Nanobody recognition of an HxlR family regulator

The target, an HxlR family transcriptional regulator from Bacteroidota, presents the nanobody with a surface of two characters: helices rich in charged and polar side chains, and a neighbouring patch of valines and prolines on strands and a loop. All structures and binding effects here are model predictions, and experiments might show otherwise.

Target sequence: MEKIYKIGSKTFNCPVALASNVINGKWKLQIINLLSSAEKVRYHVLKNDIVGISEKMLIQHLRELEADGLVSRKVYPVVPPMVEYALTKAGKNFVPVISSLREWGEQYKK

Starting binder, numbered sequentially rather than by antibody convention: EVQLVESGGGVVQPGGSLRLSCAASGFDVEYVLMSWVRQAPGKGPEWVSSILPGTDETYYADSVKGRFTISRDNSKNTLYLQMNSLRPEDTALYYCAREESVNGRAAWKSSQGTLVTVSS

Folding the sequences together gives this model.
């Protein structure tokens, strides 16, 4: 039985294609990985720790991850305002995939 | 190179209005936390307003809420502060600032400032 998978208006005939679309972006996996190691992460930490990412790309990726329901944003009422990011429950469910990619990458590098 | 050049300051009577501009180069104002800060004579800096990157969310100090409006025009890469119902206590050097990361630490890059004087 063939299944059709949907995210919003997009359709996929393969769950790997769906997953690939959700994490599509040069730095999205690294963002998820960093957020998985802490309960919440401030913007400047993400910018500092992801080598080569521009401010534009970081914000665009965070907005896309937010729109796909993997990342949440919190704005704290301090002066000046502070913004932090965290994984949602759906985003946390992706963490085992990060672990598998890490294991594969370590073996591939050897 | 990151540069911020502000303009629009001057002398105005109480109750008057001014619009400050801050032209940015070397980055896109859309993707950076942008703020207005002022410093009255003989006092320390006071945060006035911020606009969040990637959204239209704006924040204001209580002292200016309802009178000042921060905005940006991404096509002109310019930040604005519309100041209405000005009071003598609004007299200050006004400058724009952006959040940045320098050597892995949070920092602020600011303009030189434009003087606003409110007096009768």

Each trial mutates the template, the best design so far.

1. If Y31I and G54W are tested together, they should come out behind the starting template. Originally, binder Tyr31 rests against target Lys56 and Ile59, and binder Gly54 makes a backbone hydrogen bond to target Arg63. The variant cannot be placed reliably, so its contacts are unknown.

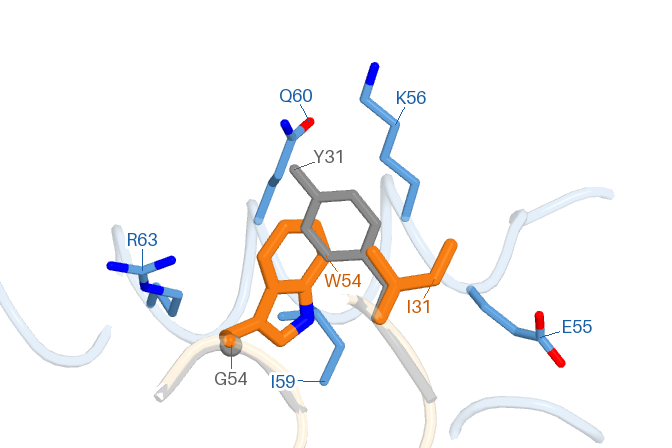
Y31I and G54W overlaid on the earlier pose near target Lys56, Ile59 and Arg63, with old side chains gray, new ones orange and target residues blue. In every panel, a dashed line is a polar contact in that particular model; the discussion ignores those that don't recur across predictions.

2. Carrying S50P and A106L, the binder is predicted to attach more firmly. Pro50 keeps serine's contact with target Pro81, Leu106 keeps alanine's with target His44, and binder Val32 now meets target Glu55. Proline may better match the nonpolar loop, although neither mutation is isolated. Both enter the template.

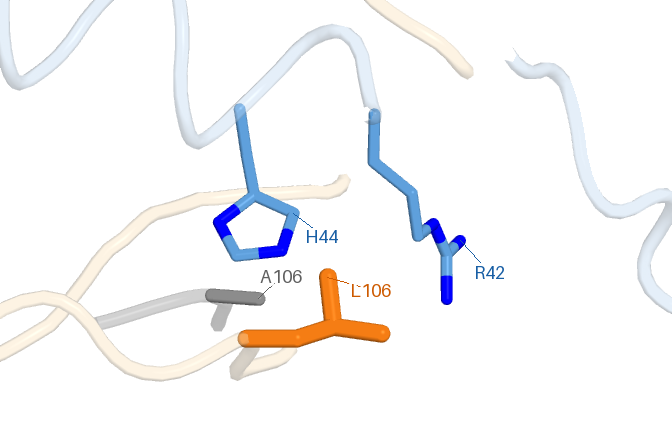
A106L beside target Arg42 and His44.

3. For predicted binding, Y31L with E99R is strongly detrimental. In the template, Tyr31 covers target Glu55, Lys56 and Ile59, while binder Glu99 grazes target Arg42. No dependable pose emerges, so blaming the missing ring or repulsion between arginines is conjecture.

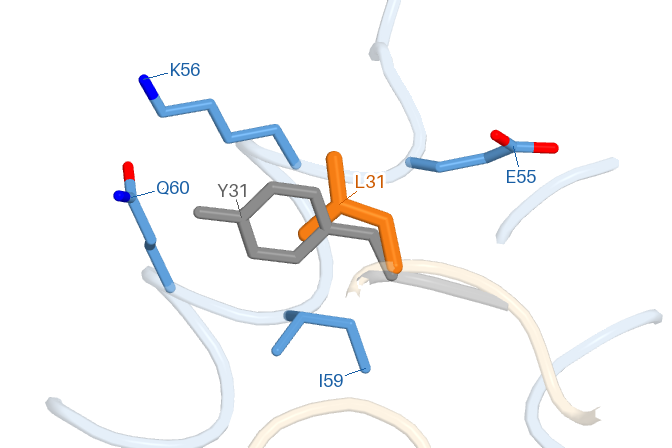
Y31L overlaid on the earlier pose near target Glu55, Lys56 and Ile59.

4. If the binder takes on P53E and N103G, its engagement will likely be enhanced. Glu53 retains proline's contact with target Ile59 and also reaches Tyr43, perhaps through its greater length. Binder Pro50 gains target Pro80, while binder Tyr59 leaves target Val75. Position 103 makes no lasting contact either way. Both mutations are kept.

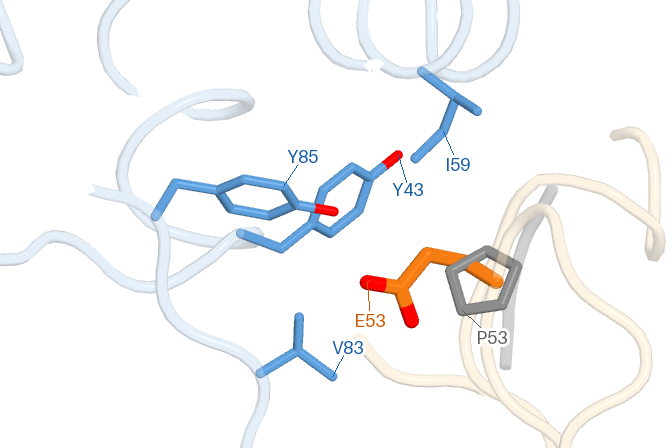
P53E among target Tyr43, Ile59, Val83 and Tyr85.

5. The computed effect of L33Q with L106S is improved engagement. Where Leu33 only brushes target Pro81, Gln33 hydrogen-bonds to its backbone, a plausible source of the gain. Ser106 stays against target His44. Binder Tyr31 and Glu99 gain hydrogen bonds to target Gln60 and His44 respectively, while contacts with target Tyr43 lapse. This variant becomes the template.

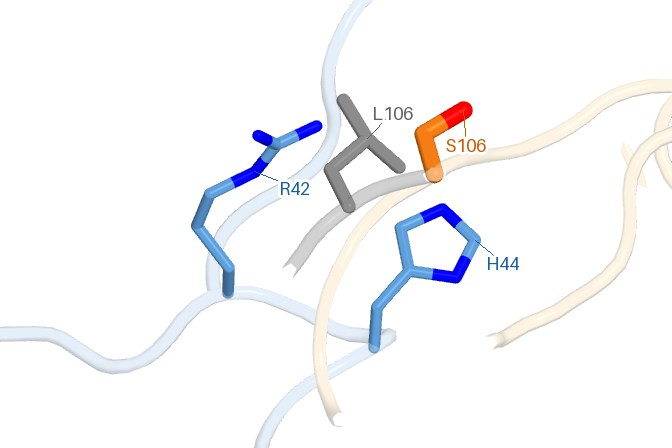
L106S beside target Arg42 and His44.

6. Y31E with G54W should rank behind the template. Glu31 keeps tyrosine's contact with target Lys56 but loses Ile59 and Gln60, and brings like charge near target Glu55. Trp54 spreads over target Ile59, Arg63, Arg73 and Tyr85, far beyond glycine's reach, apparently without compensating.

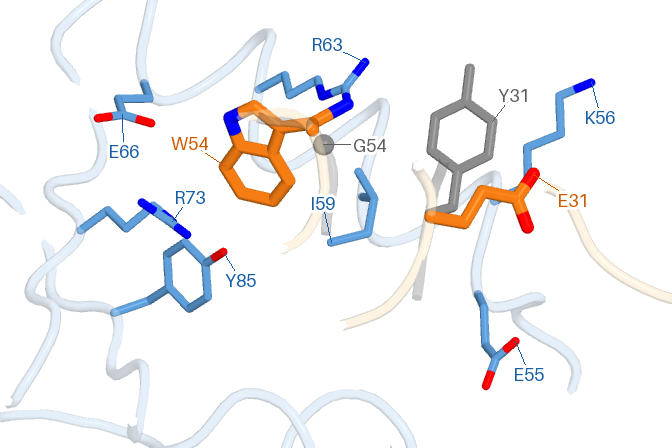
Y31E and G54W among target Glu55, Lys56, Ile59, Arg63, Arg73 and Tyr85.

7. With Q33V and G103N, the binder is expected to hold less firmly. Valine has no side-chain donor and loses the hydrogen bond to the backbone of target Pro81. That seems the likelier cause, since binder residue 103 only skims target Asn48 before and after.

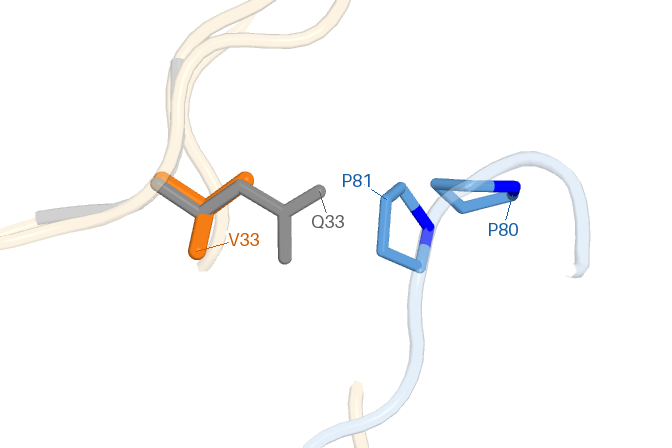
Q33V beside target Pro80 and Pro81.

8. For modelled binding, E53M with R105L is neutral, and the template stands. Met53 keeps target Ile59 and adds Tyr43, suggesting that a long side chain serves here with or without charge. Binder residue 105 remains at the fringe of target His44.

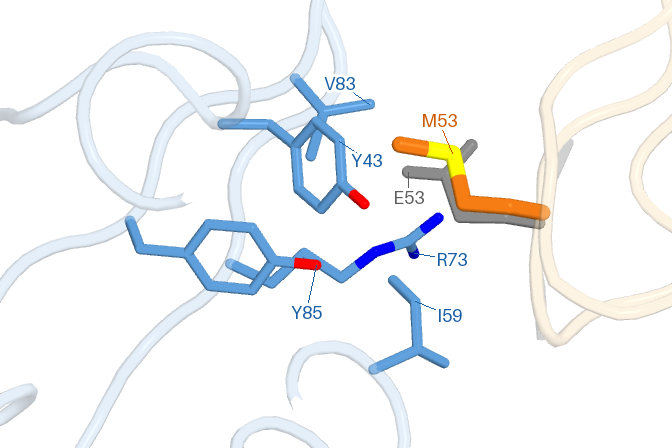
E53M among target Tyr43, Ile59 and Arg73.

9. If the binder acquires Q33D and R98K, engagement is predicted to be severely impaired. Asp33 cannot donate glutamine's hydrogen bond to the backbone of target Pro81. Lys98 preserves arginine's salt bridge with target Glu55, and binder Glu53 gains one with target Arg73. Suspicion thus falls on position 33, though lysine may contribute.

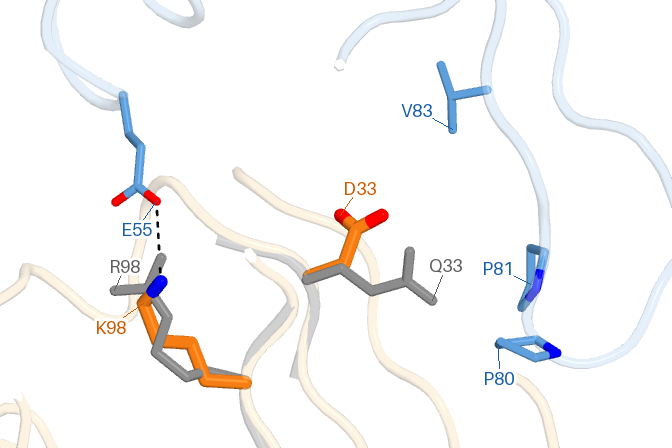
Q33D and R98K with target Glu55, Pro80 and Pro81.

10. The predicted effect of P50S with S106P is reduced engagement. Ser50 touches target Pro81 but gives up Pro80, and binder Pro106 leaves target His44, scarcely reaching Arg42. Binder Tyr31 and Ser101 also lose target Gln60 and Lys47 respectively. Contacts gained elsewhere seem insufficient to offset this.

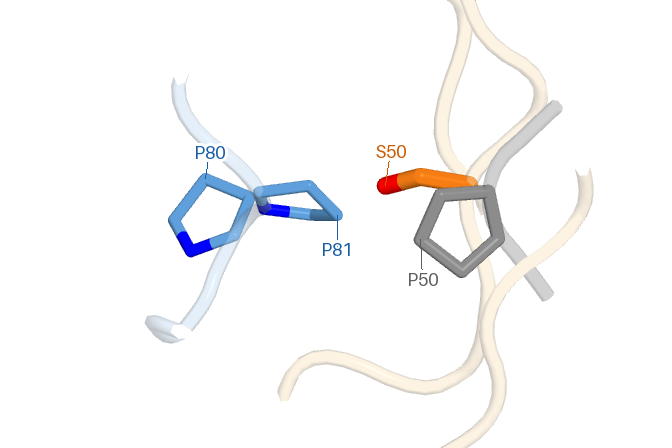
P50S beside target Pro80 and Pro81.

11. If Y31I and Y59L are tested, they should trail the template. Ile31 meets target Glu55 and Lys56 but lacks tyrosine's hold on Ile59 and Gln60. Binder Leu59 keeps target Pro81 and adds Pro77, so the smaller residue at 31 is the more plausible liability.

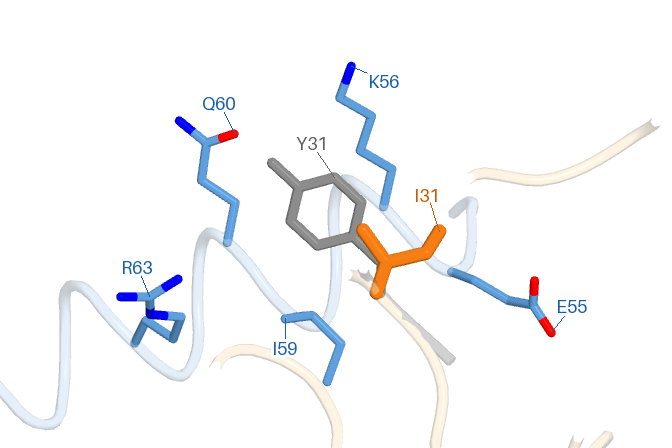
Y31I among target Glu55, Lys56, Ile59 and Gln60.

12. Bearing L52F and G104S, the binder is predicted to attach much less firmly. Phe52 contacts target Val75, Pro81 and Val83 just as leucine does, and Ser104 adds a backbone hydrogen bond with target His44. Despite other gains, binder Tyr31 loses target Gln60 and binder Pro50 loses target Pro80, hinting that added bulk shifts the fit.

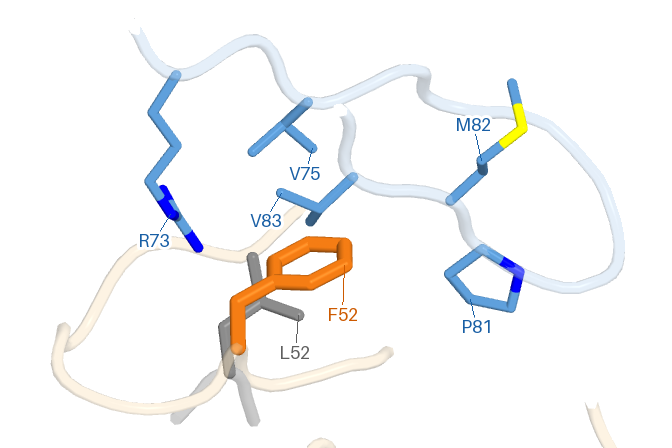
L52F among target Val75, Pro81 and Val83.

13. For computed binding, S101R with R105L is highly detrimental. Ser101 hydrogen-bonds to target His44 and lies against Lys47, whereas Arg101 hardly meets the histidine. Leu105 makes no steady contact, and binder Ser106 also loses target His44. A long cation probably suits this basic patch poorly.

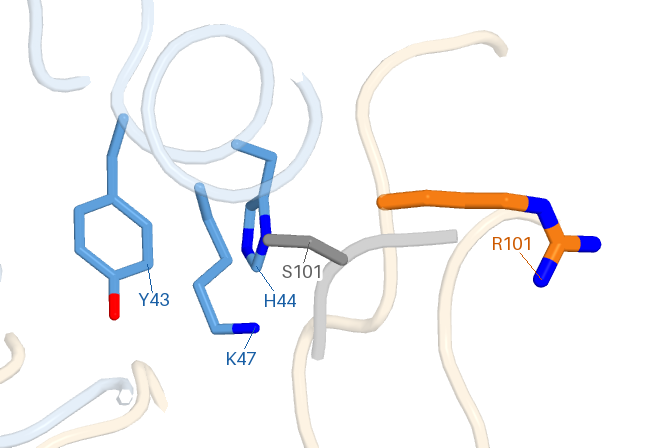
S101R beside target Tyr43, His44 and Lys47.

14. If the binder adopts G54D and S101R, engagement is expected to suffer greatly. Asp54 turns glycine's marginal contact with target Arg63 into a salt bridge. Arg101, however, lies against target Lys47 without serine's bond to His44. As in trial 13, binder Tyr31 loses target Gln60. The shared arginine is implicated, though not isolated.

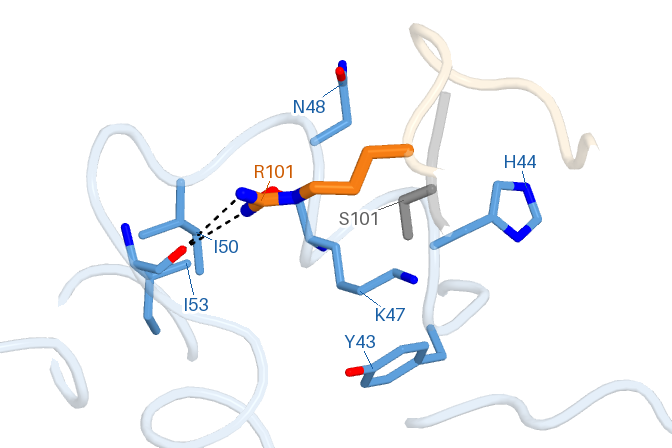
S101R among target His44, Lys47 and Asn48.

15. The modelled effect of L52K with W108F is weaker engagement. Lys52 hydrogen-bonds to the backbone of target Pro81 but abandons leucine's contacts with Val75 and Val83. Binder Phe108, like tryptophan, rests on target Pro80, so lost nonpolar packing at 52 is the readier explanation.

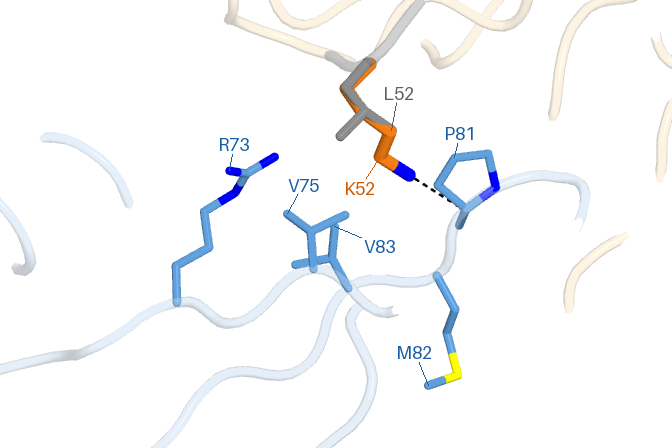
L52K among target Val75, Pro81 and Val83.

16. F27V with P50F should finish far behind the template. Val27 loses a faint contact with target Glu55. Binder Phe50 keeps target Pro81 but trades Pro80 for Val75 and Val83, possibly crowding binder Leu52. Removing Phe27 might also unsettle the binder's own loop.

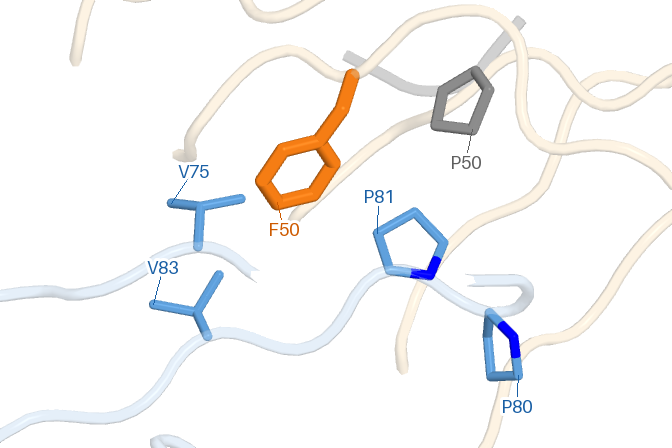
P50F among target Val75, Pro80, Pro81 and Val83.

17. Carrying T55E and A107S, the binder is predicted to attach about as firmly, and neither is kept. Binder Thr55 only grazes target Arg73, and neither new residue makes steady contact. A salt bridge appears between binder Glu53 and that arginine, without evident benefit.

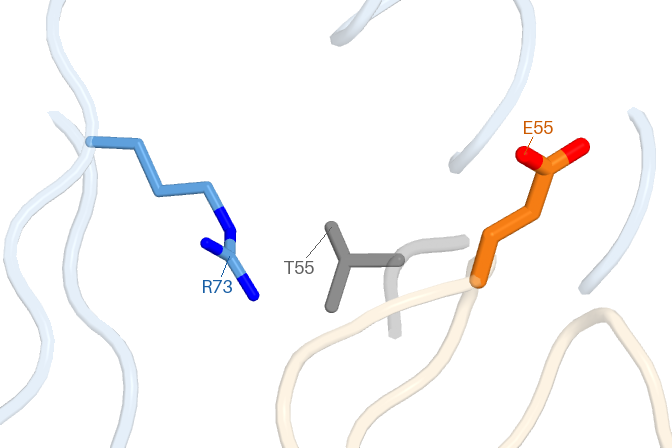
T55E near target Arg73.

18. For predicted binding, Y31W with G103H is neutral, leaving the template unchanged. Trp31 spans target Glu55, Lys56, Ile59 and Gln60, and its broad ring may make up for tyrosine's lost hydrogen bond. Binder His103, like glycine, only brushes target Asn48.

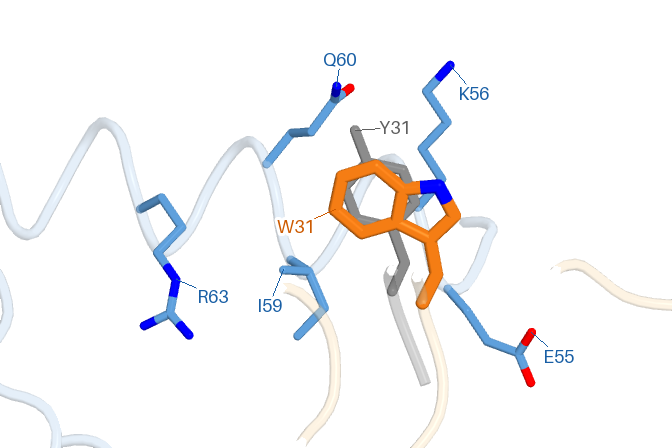
Y31W among target Glu55, Lys56, Ile59 and Gln60.

The best design comes from trial 5. It differs from the start by L33Q, S50P, P53E, N103G and A106S, and is predicted to bind far better.

Final sequence: EVQLVESGGGVVQPGGSLRLSCAASGFDVEYVQMSWVRQAPGKGPEWVSPILEGTDETYYADSVKGRFTISRDNSKNTLYLQMNSLRPEDTALYYCAREESVGGRSAWKSSQGTLVTVSS

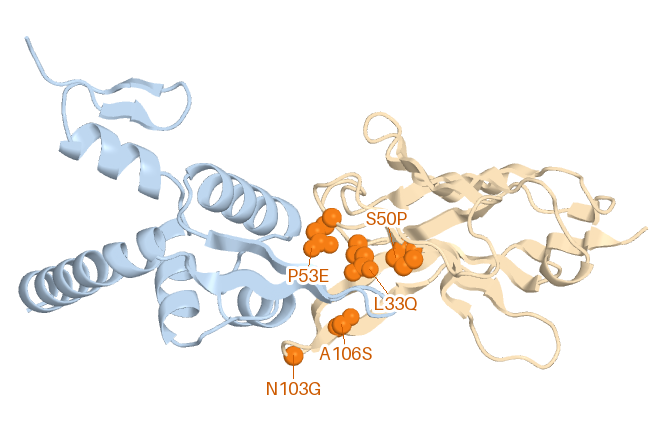
The final complex, with the target pale blue, the binder pale orange and side chains that differ from the start as orange spheres.

Because mutations come in pairs, individual preferences are inferences. Against the target's valine and proline patch, the predictions favor compact nonpolar residues, binder Pro50 and Leu52, accompanied by aromatic Trp47, Tyr59 and Trp108. They also favor Gln33 as a hydrogen-bond donor to the backbone of target Pro81.

Along the helices, they favor a large aromatic at binder position 31 to span target Lys56, Ile59 and Gln60, and a long side chain, glutamate or methionine, at binder position 53. Small, polar Ser101 and Ser106 of the binder join Glu99 around target His44, while binder Arg98 and Glu57 form salt bridges with target Glu55 and Arg73 respectively.

On the binder, the predictions discourage aliphatic or acidic residues at 31, losing the donor at 33, phenylalanine at 50 or 52, lysine at 52, tryptophan at 54 and arginine at 101. A new salt bridge or hydrogen bond seldom appears to repay disruption of the central contacts.